The target was a bacterial DUF4375 domain-containing protein, possibly a single domain of it. The site was a largely helical surface, approached by an antibody Fv. All structures and outcomes described here were computed, so they are plausible predictions that no measurement has checked.

Target sequence: MATTEERDIFNNEYVQIYTNGSGNIVLLFQNEVEKTLAIGEQMNEINEEAYMNGYNWDAFFNYYLEENAPDILESMESDPEAGSYAAYFEDTAENEQKAKRFADIIISLIENEEEIYKILREKGDEIEWD

Starting Fv: VH: EVQLVESGGGLIQPGGSLRLSCVVSGFNVIFNIMSWIRQAPGKGLEWVSVIYGSGEIYYADSVKGRFTISRDSSQNTLYLQMNSLRAEDTAVYYCARDNGALDAWGQGTLVTVSS VL: DIQMTQSPSPLSASVGDRVTITCQASQDIGSLLNWYQQKPGKAPKLLIHDASTLQAGVPSRFSGSGSGTDFTFTISSLQPEDIATYYCQQNDDEELTFGGGTKVEIK

Backbone model:
């Protein structure tokens, strides 16, 4: 049974997962730390539409998940803003695992950023940046 | 096409070492959760180790301190370094990809530890 | 770690029989349970994930149900090609665990 208690599920420099008091699992991506800002600048060098604010990270993650983990995408709703990215899941055990898998994907991409750049070079025009 | 191919099994004396390899095609080993699973002759499946896309690693208690999981992105290969081998490590070793379930498996490679 | 208890083992049945295998977790794992089929000399094959979701291409005679600690795998009408060992496996923990397996044989 999902609980409304607030709890921390995962914490890393780039990604946090926690529950809120409204029955949601929240994944926060830290798009404005030194490493992710540097990656975003390089992405913008590759593709002029990739300003890599929260909306653009949402666009990139939606593309990546559709191709690589569509079950995660089907269970989440994103709430991007210019300065932040968040994804919301209903608080269930299944969705906690999906949120953890999404965090794992994010961390692996940020720590192996050449894959991000390859995707932009090869598929950047297929991404819906708005 | 997703394909996983294990190799490196063989006959070894107790106390010896072997390194298993799992060459992967159809996906990148470093962007996927990868596990080793083993099966002693006539017995059930036993999980051995996992490496996450992020690089986090976990081991079964029975192999901690003796086995090391690793990967090499340039060769798209998963490894299991097995040291201080014991008779109870005799098994077919499988590598597998985990997407919430182990949805792709190799054919297995046999490790026999016998004096 | 999470202990998985699987029964019966072994199981003999006739072609056409309904076959039921149960799996019990030592703690609540939600629906985070998978079922595998392993034929002699072959690697295991994923049949069902998330307790009840069939993999693409898996015949509809296979089904799974349950949540929490008690799970059931069913073959509605046993076919000769279903002779295999079946394993449950929890995915609630970073340290995966399998049930002991159920060998299904034809009488």

Numbering runs sequentially along each chain rather than by an antibody scheme. Binder residues carry the prefix VH or VL, and residues without one belong to the target.

At the start, VH I30 rested against N112, and VH F31 against S108, L109, N112 and E115. In CDR-H2, VH Y52, VH G53 and VH S54 converged on D104. VL L32 lay across A93, E94 and Q97, while VL D50 sat next to the like charge of E94. Each mutant was built on and compared with the parent sequence, meaning the best design so far.

The first mutant combined VH Y58L with VL G30A. VH Y58, in CDR-H2, had no lasting contact with the target, and VL G30, in CDR-L1, only grazed A93. The pair was favored by the calculation and became the parent sequence. Neither position changed its contacts, but VH N99 in CDR-H3 gained a backbone hydrogen bond to R101. The benefit may have been indirect, and could not be assigned to either mutation.

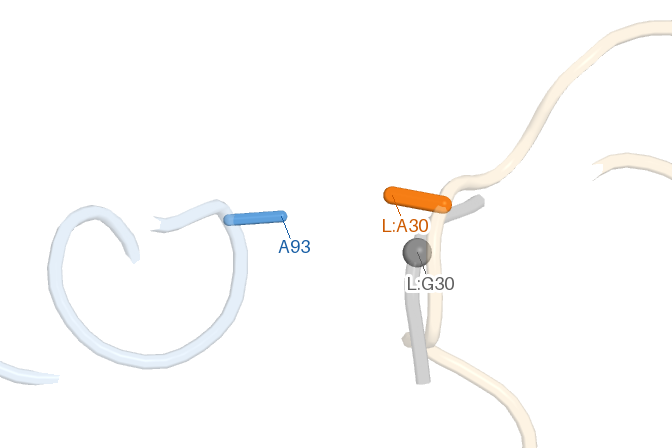
VL G30A beside A93, with the old side chain in gray, the new one in orange and the target in blue. These views use one predicted model apiece and draw its polar contacts as dashes; the text follows the consensus of the predictions, so the two can differ.

VH Y52E/G53S/S54R rewrote the middle of CDR-H2. The tyrosine had leaned on D104, the glycine and serine had hydrogen-bonded to it, and the serine had also touched I107. The calculation strongly disfavored this mutant. It gave no reliable binding pose, so new contacts could not be read. Replacing the whole group around D104 probably removed an anchor.

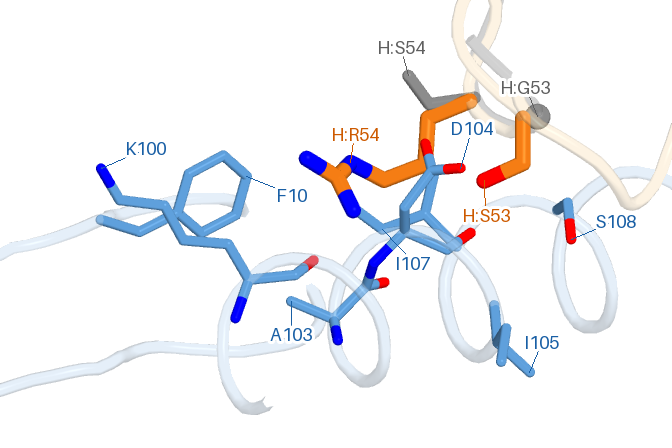
VH G53S/S54R laid onto the parent pose, near target residues including D104, I107 and S108.

Next came VH F31Y with VL N91D. The CDR-H1 phenylalanine had contacted S108, L109, N112 and E115, while the CDR-L3 asparagine had brushed Q97. Predicted binding was far weaker, and the Fv could not be placed with confidence. A hydroxyl near L109 or an added carboxylate facing an acidic target might each have been costly, but the two were not separated.

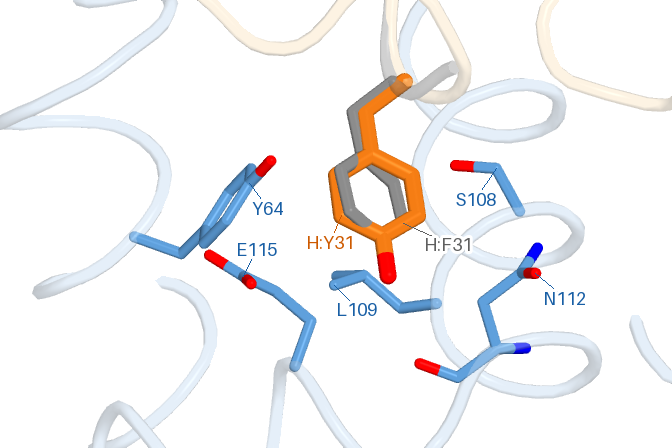
VH F31Y overlaid on the parent pose, with Y64, S108, L109, N112 and E115.

VH I33E/Y52Q was paired with VL D50N. VH I33 in CDR-H1 had lightly touched R101 and D104, VH Y52 had rested on D104, and VL D50 in CDR-L2 had pressed against E94. The combination was heavily disfavored by the calculation, and no dependable complex emerged. Any relief of repulsion at E94 was perhaps outweighed by placing an acid near D104 and losing the aromatic ring.

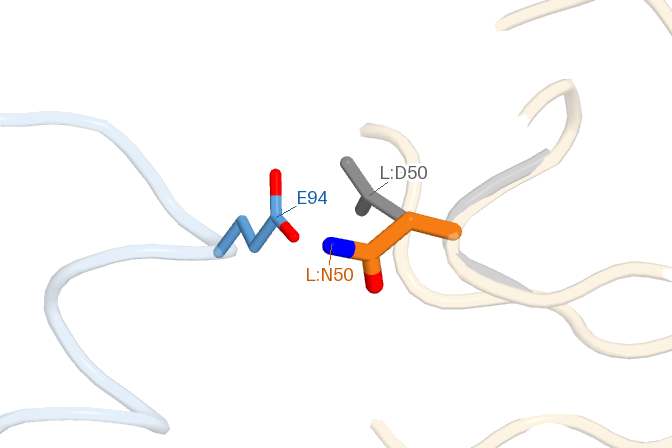
VL D50N beside E94, superimposed on the parent pose.

VH Y52E was then tried alone, exchanging the ring that lay against D104 for a carboxylate. This mutant was predicted to bind much more weakly. The glutamate sat close to the negative charge of D104. VH G53 and VH S54 gained backbone hydrogen bonds to S108, while VH N99 lost its bond to R101. Repulsion probably shifted the loop, and the new bonds did not appear to compensate.

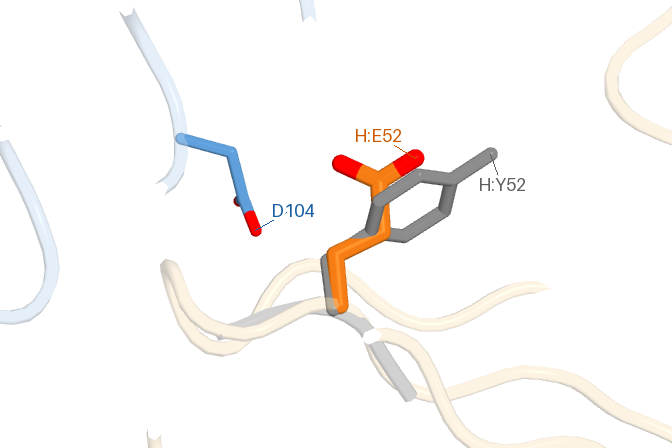
VH Y52E and target D104.

VH F31L/G53P/N99E involved all three heavy-chain loops. VH F31 had covered the patch around L109, and VH G53 and VH N99 had made backbone hydrogen bonds to D104 and R101, respectively. The calculation disfavored the mutant by a wide margin and left its pose uncertain. Proline was a plausible cause, since it lacks an amide hydrogen and restricts the backbone, although it was not tested alone.

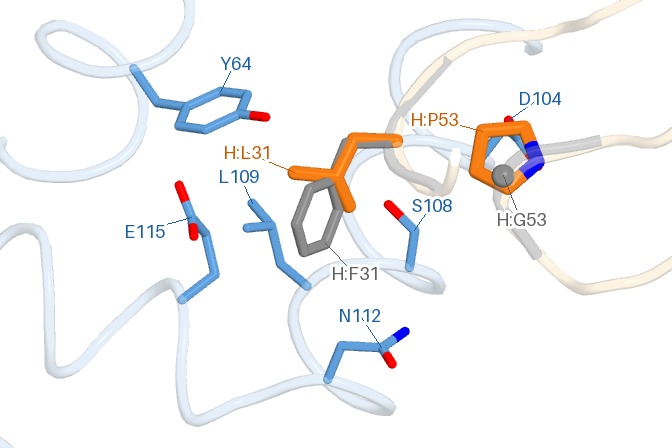
VH F31L/G53P laid onto the parent pose, near target residues including D104, S108, L109 and E115.

VH Y52R put a positive side chain in place of the tyrosine resting on D104. Binding was predicted to be far weaker. The arginine did form a salt bridge with D104, and VH I30 gained a backbone hydrogen bond to S108. However, VH G53 and VH S54 lost their backbone bonds to D104, and VH F31 lost contact with N112. Pairing the charges was apparently worth less than the loop geometry that tyrosine supported.

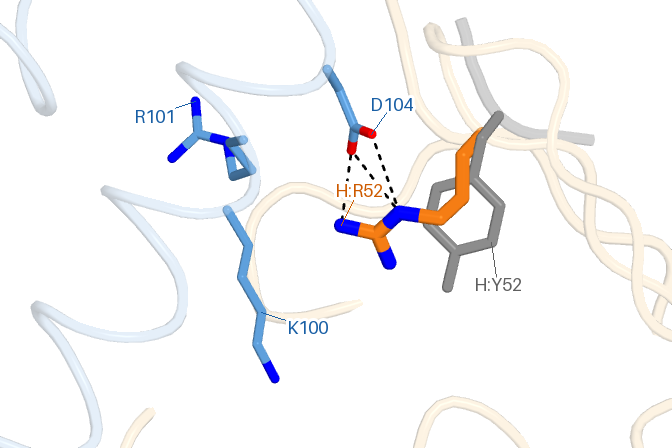
VH Y52R with K100, R101 and D104.

Another mutant joined VH I30L to VL L32M/N91L. In the parent sequence, VH I30 touched N112, VL L32 lay on A93 and Q97, and VL N91 just reached Q97. The calculation strongly disfavored the set. VH L30 traded the N112 contact for a backbone hydrogen bond to S108, and VH G53 also bonded to S108. VL M32 kept only Q97, VL L91 remained marginal, and VH N99 lost its bond to R101. The pattern resembled that of VH Y52E, suggesting a similar unhelpful shift of the heavy chain.

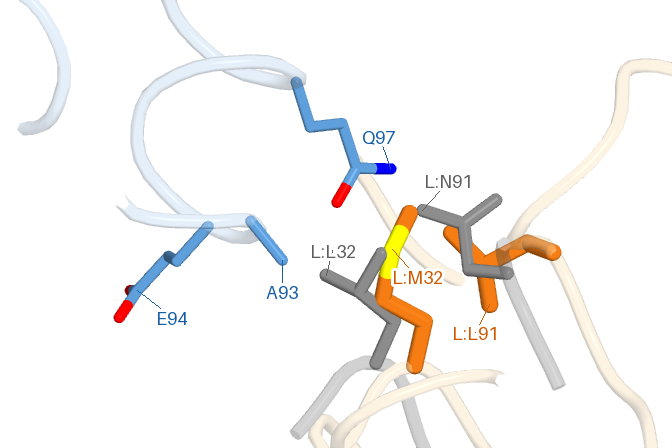
VL L32M/N91L with A93, E94 and Q97.

VH G100R and VL N91S altered the two CDR3 loops, where the old residues had only skimmed R101 and Q97, respectively. The mutant was predicted to bind far more weakly, with no trustworthy pose. A bulky cation replacing glycine next to target R101 could have caused both crowding and repulsion.

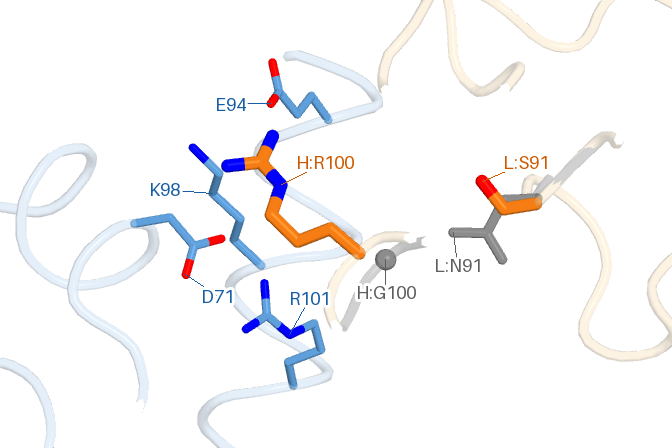
VH G100R and VL N91S overlaid on the parent pose, with D71, E94, K98 and R101.

VH F31L was next made by itself, replacing the ring that contacted S108, L109, N112 and E115. It was predicted to bind more tightly and was carried forward. Leucine gave up N112 but kept the other contacts, and nearby VH N28 gained a hydrogen bond to E115. A smaller nonpolar side chain may have fitted this patch better and let CDR-H1 settle. The result also pointed to VH G53P or VH N99E as the likelier burden in the earlier triple mutant.

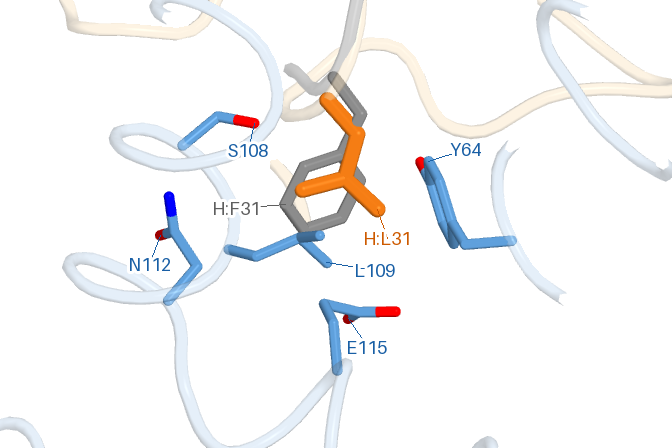
VH F31L among Y64, S108, L109, N112 and E115.

On the new parent sequence, VL N91S shortened the CDR-L3 residue that grazed Q97. The calculation was essentially indifferent, and the mutation was not kept. Serine touched Q97 just as faintly, while VL D92 gained a backbone hydrogen bond to it without evident benefit. This tolerance suggested that VH G100R had been the main problem in their earlier pairing.

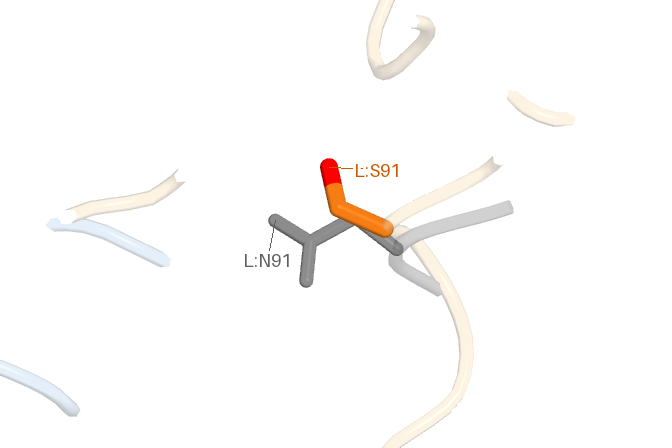
VL N91S, with no target residue near enough to be drawn.

VH A101G removed a methyl group from a CDR-H3 residue that had no persistent target contact. Predicted binding stayed about the same, so the parent sequence was retained. Glycine made no stable contact either, consistent with a methyl group that contributed little to the interface.

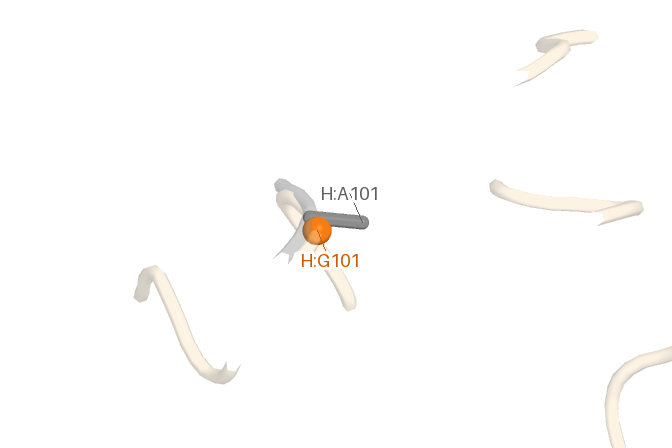
VH A101G, with no target residue within drawing range.

VL S31N/L32M changed neighbors in CDR-L1. The serine had hydrogen-bonded to E94, and the leucine had spanned A93, E94 and Q97. This pair was disfavored by the calculation. Asparagine only brushed E94, and methionine held A93 and Q97 but not E94. Both positions had thus loosened their hold on the same glutamate, which probably explained the decline.

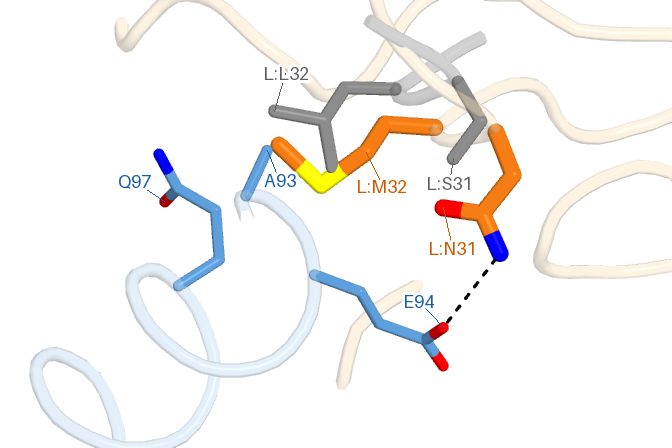
VL S31N/L32M facing A93, E94 and Q97.

VH G100S was combined with VL L32D. The glycine had been in slight contact with R101, and the leucine had covered A93, E94 and Q97. Much weaker binding was predicted, and the model did not settle on a pose. Aspartate would have removed a nonpolar surface and brought negative charge toward E94, though the serine in CDR-H3 may also have contributed.

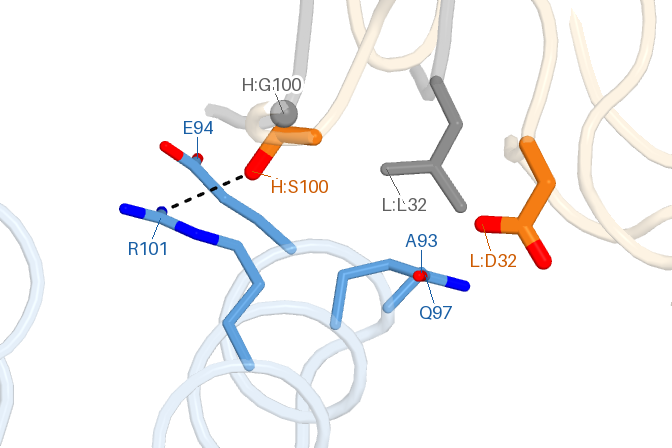
VL L32D and VH G100S with A93, E94, Q97 and R101.

VH Y52H with VL S31K/L32K replaced the tyrosine on D104, the serine bonded to E94 and the leucine over A93, E94 and Q97. The calculation sharply disfavored this mutant and gave no convincing placement. Although lysines might complement the acidic surface near E94, losing the tyrosine and leucine together probably cost too much packing.

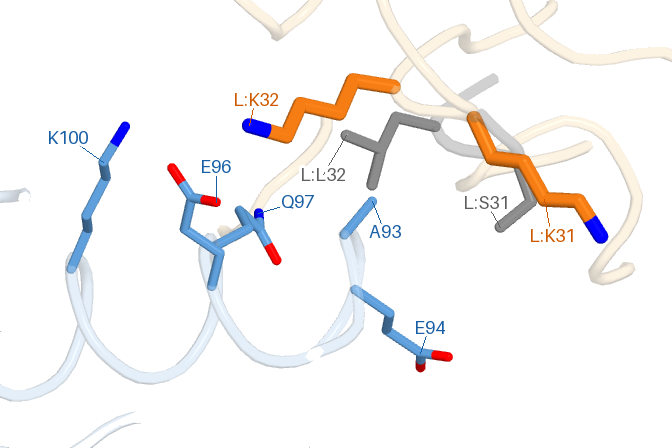
VL S31K/L32K with A93, E94, E96, Q97 and K100.

VH L31D/I33L/G53R followed. VH L31 had nestled against S108, L109 and E115, VH I33 had grazed R101 and D104, and VH G53 had made a backbone hydrogen bond to D104. The mutant was predicted to bind much more weakly, and its contacts could not be assigned reliably. Aspartate seemed ill suited to nonpolar L109 and acidic E115, and arginine may not have fitted the CDR-H2 turn.

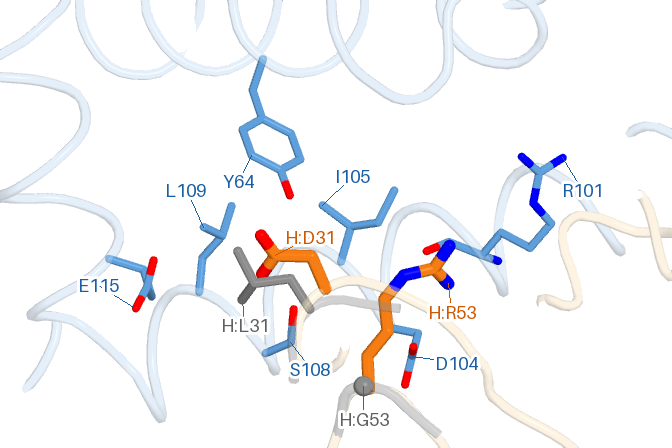
VH L31D/G53R superimposed on the parent pose, near target residues including R101, D104, L109 and E115.

VH N28T was combined with VL S31K/N91S. VH N28 in CDR-H1 had hydrogen-bonded to E115, VL S31 had done so to E94, and VL N91 had lightly touched Q97. The calculation favored this mutant, which became the parent sequence. VL K31 lay against E94 and made a backbone hydrogen bond to it, whereas VH T28 only skimmed E115 and VL S91 remained at the edge of Q97. Lysine's long, positive side chain may have suited this acidic surface, although no salt bridge appeared. VL N91S had been neutral alone, but neither of the other mutations was isolated, so the gain belonged to the set.

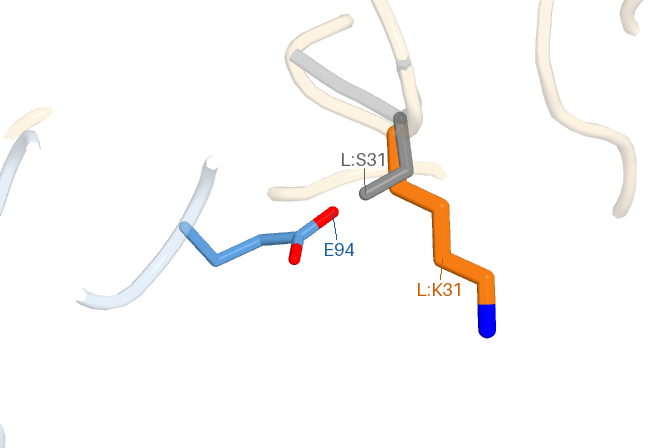
VL S31K beside E94.

That mutant was the best design overall, carrying VH N28T/F31L/Y58L and VL G30A/S31K/N91S. It was predicted to bind far more tightly than the starting Fv, and its interface was modelled with confidence.

Final Fv: VH: EVQLVESGGGLIQPGGSLRLSCVVSGFTVILNIMSWIRQAPGKGLEWVSVIYGSGEILYADSVKGRFTISRDSSQNTLYLQMNSLRAEDTAVYYCARDNGALDAWGQGTLVTVSS VL: DIQMTQSPSPLSASVGDRVTITCQASQDIAKLLNWYQQKPGKAPKLLIHDASTLQAGVPSRFSGSGSGTDFTFTISSLQPEDIATYYCQQSDDEELTFGGGTKVEIK

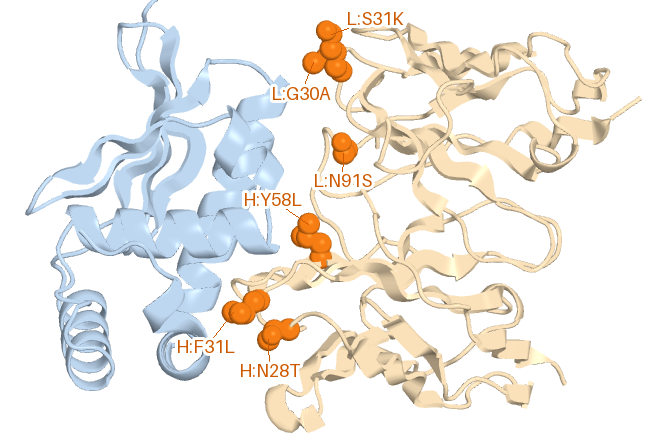
The whole final complex, with the target in pale blue, the Fv in pale orange and side chains that differ from the start as orange spheres.

Taken together, the predictions favored a binder that held D104 with an intact CDR-H2: tyrosine at VH 52 for packing, glycine at VH 53 for a backbone hydrogen bond, and serine at VH 54 to bond with D104 and touch I107. They favored branched nonpolar side chains on either side, with VH I30 on N112, VH L31 in preference to phenylalanine on S108, L109 and E115, and VL L32 across A93, E94 and Q97. The preferred design also kept the backbone bond from VH N99 to R101 and met E94 with lysine at VL 31. Serine at VL 91 and glycine at VH 101 were tolerated.

The clearest change to avoid was a charge of either sign at VH 52, even one that formed a salt bridge. On the less direct evidence of combined mutations, the predictions also argued against acids at VH 31, VH 33 or VL 32, methionine or lysine at VL 32, and replacing the glycines at VH 53 and VH 100.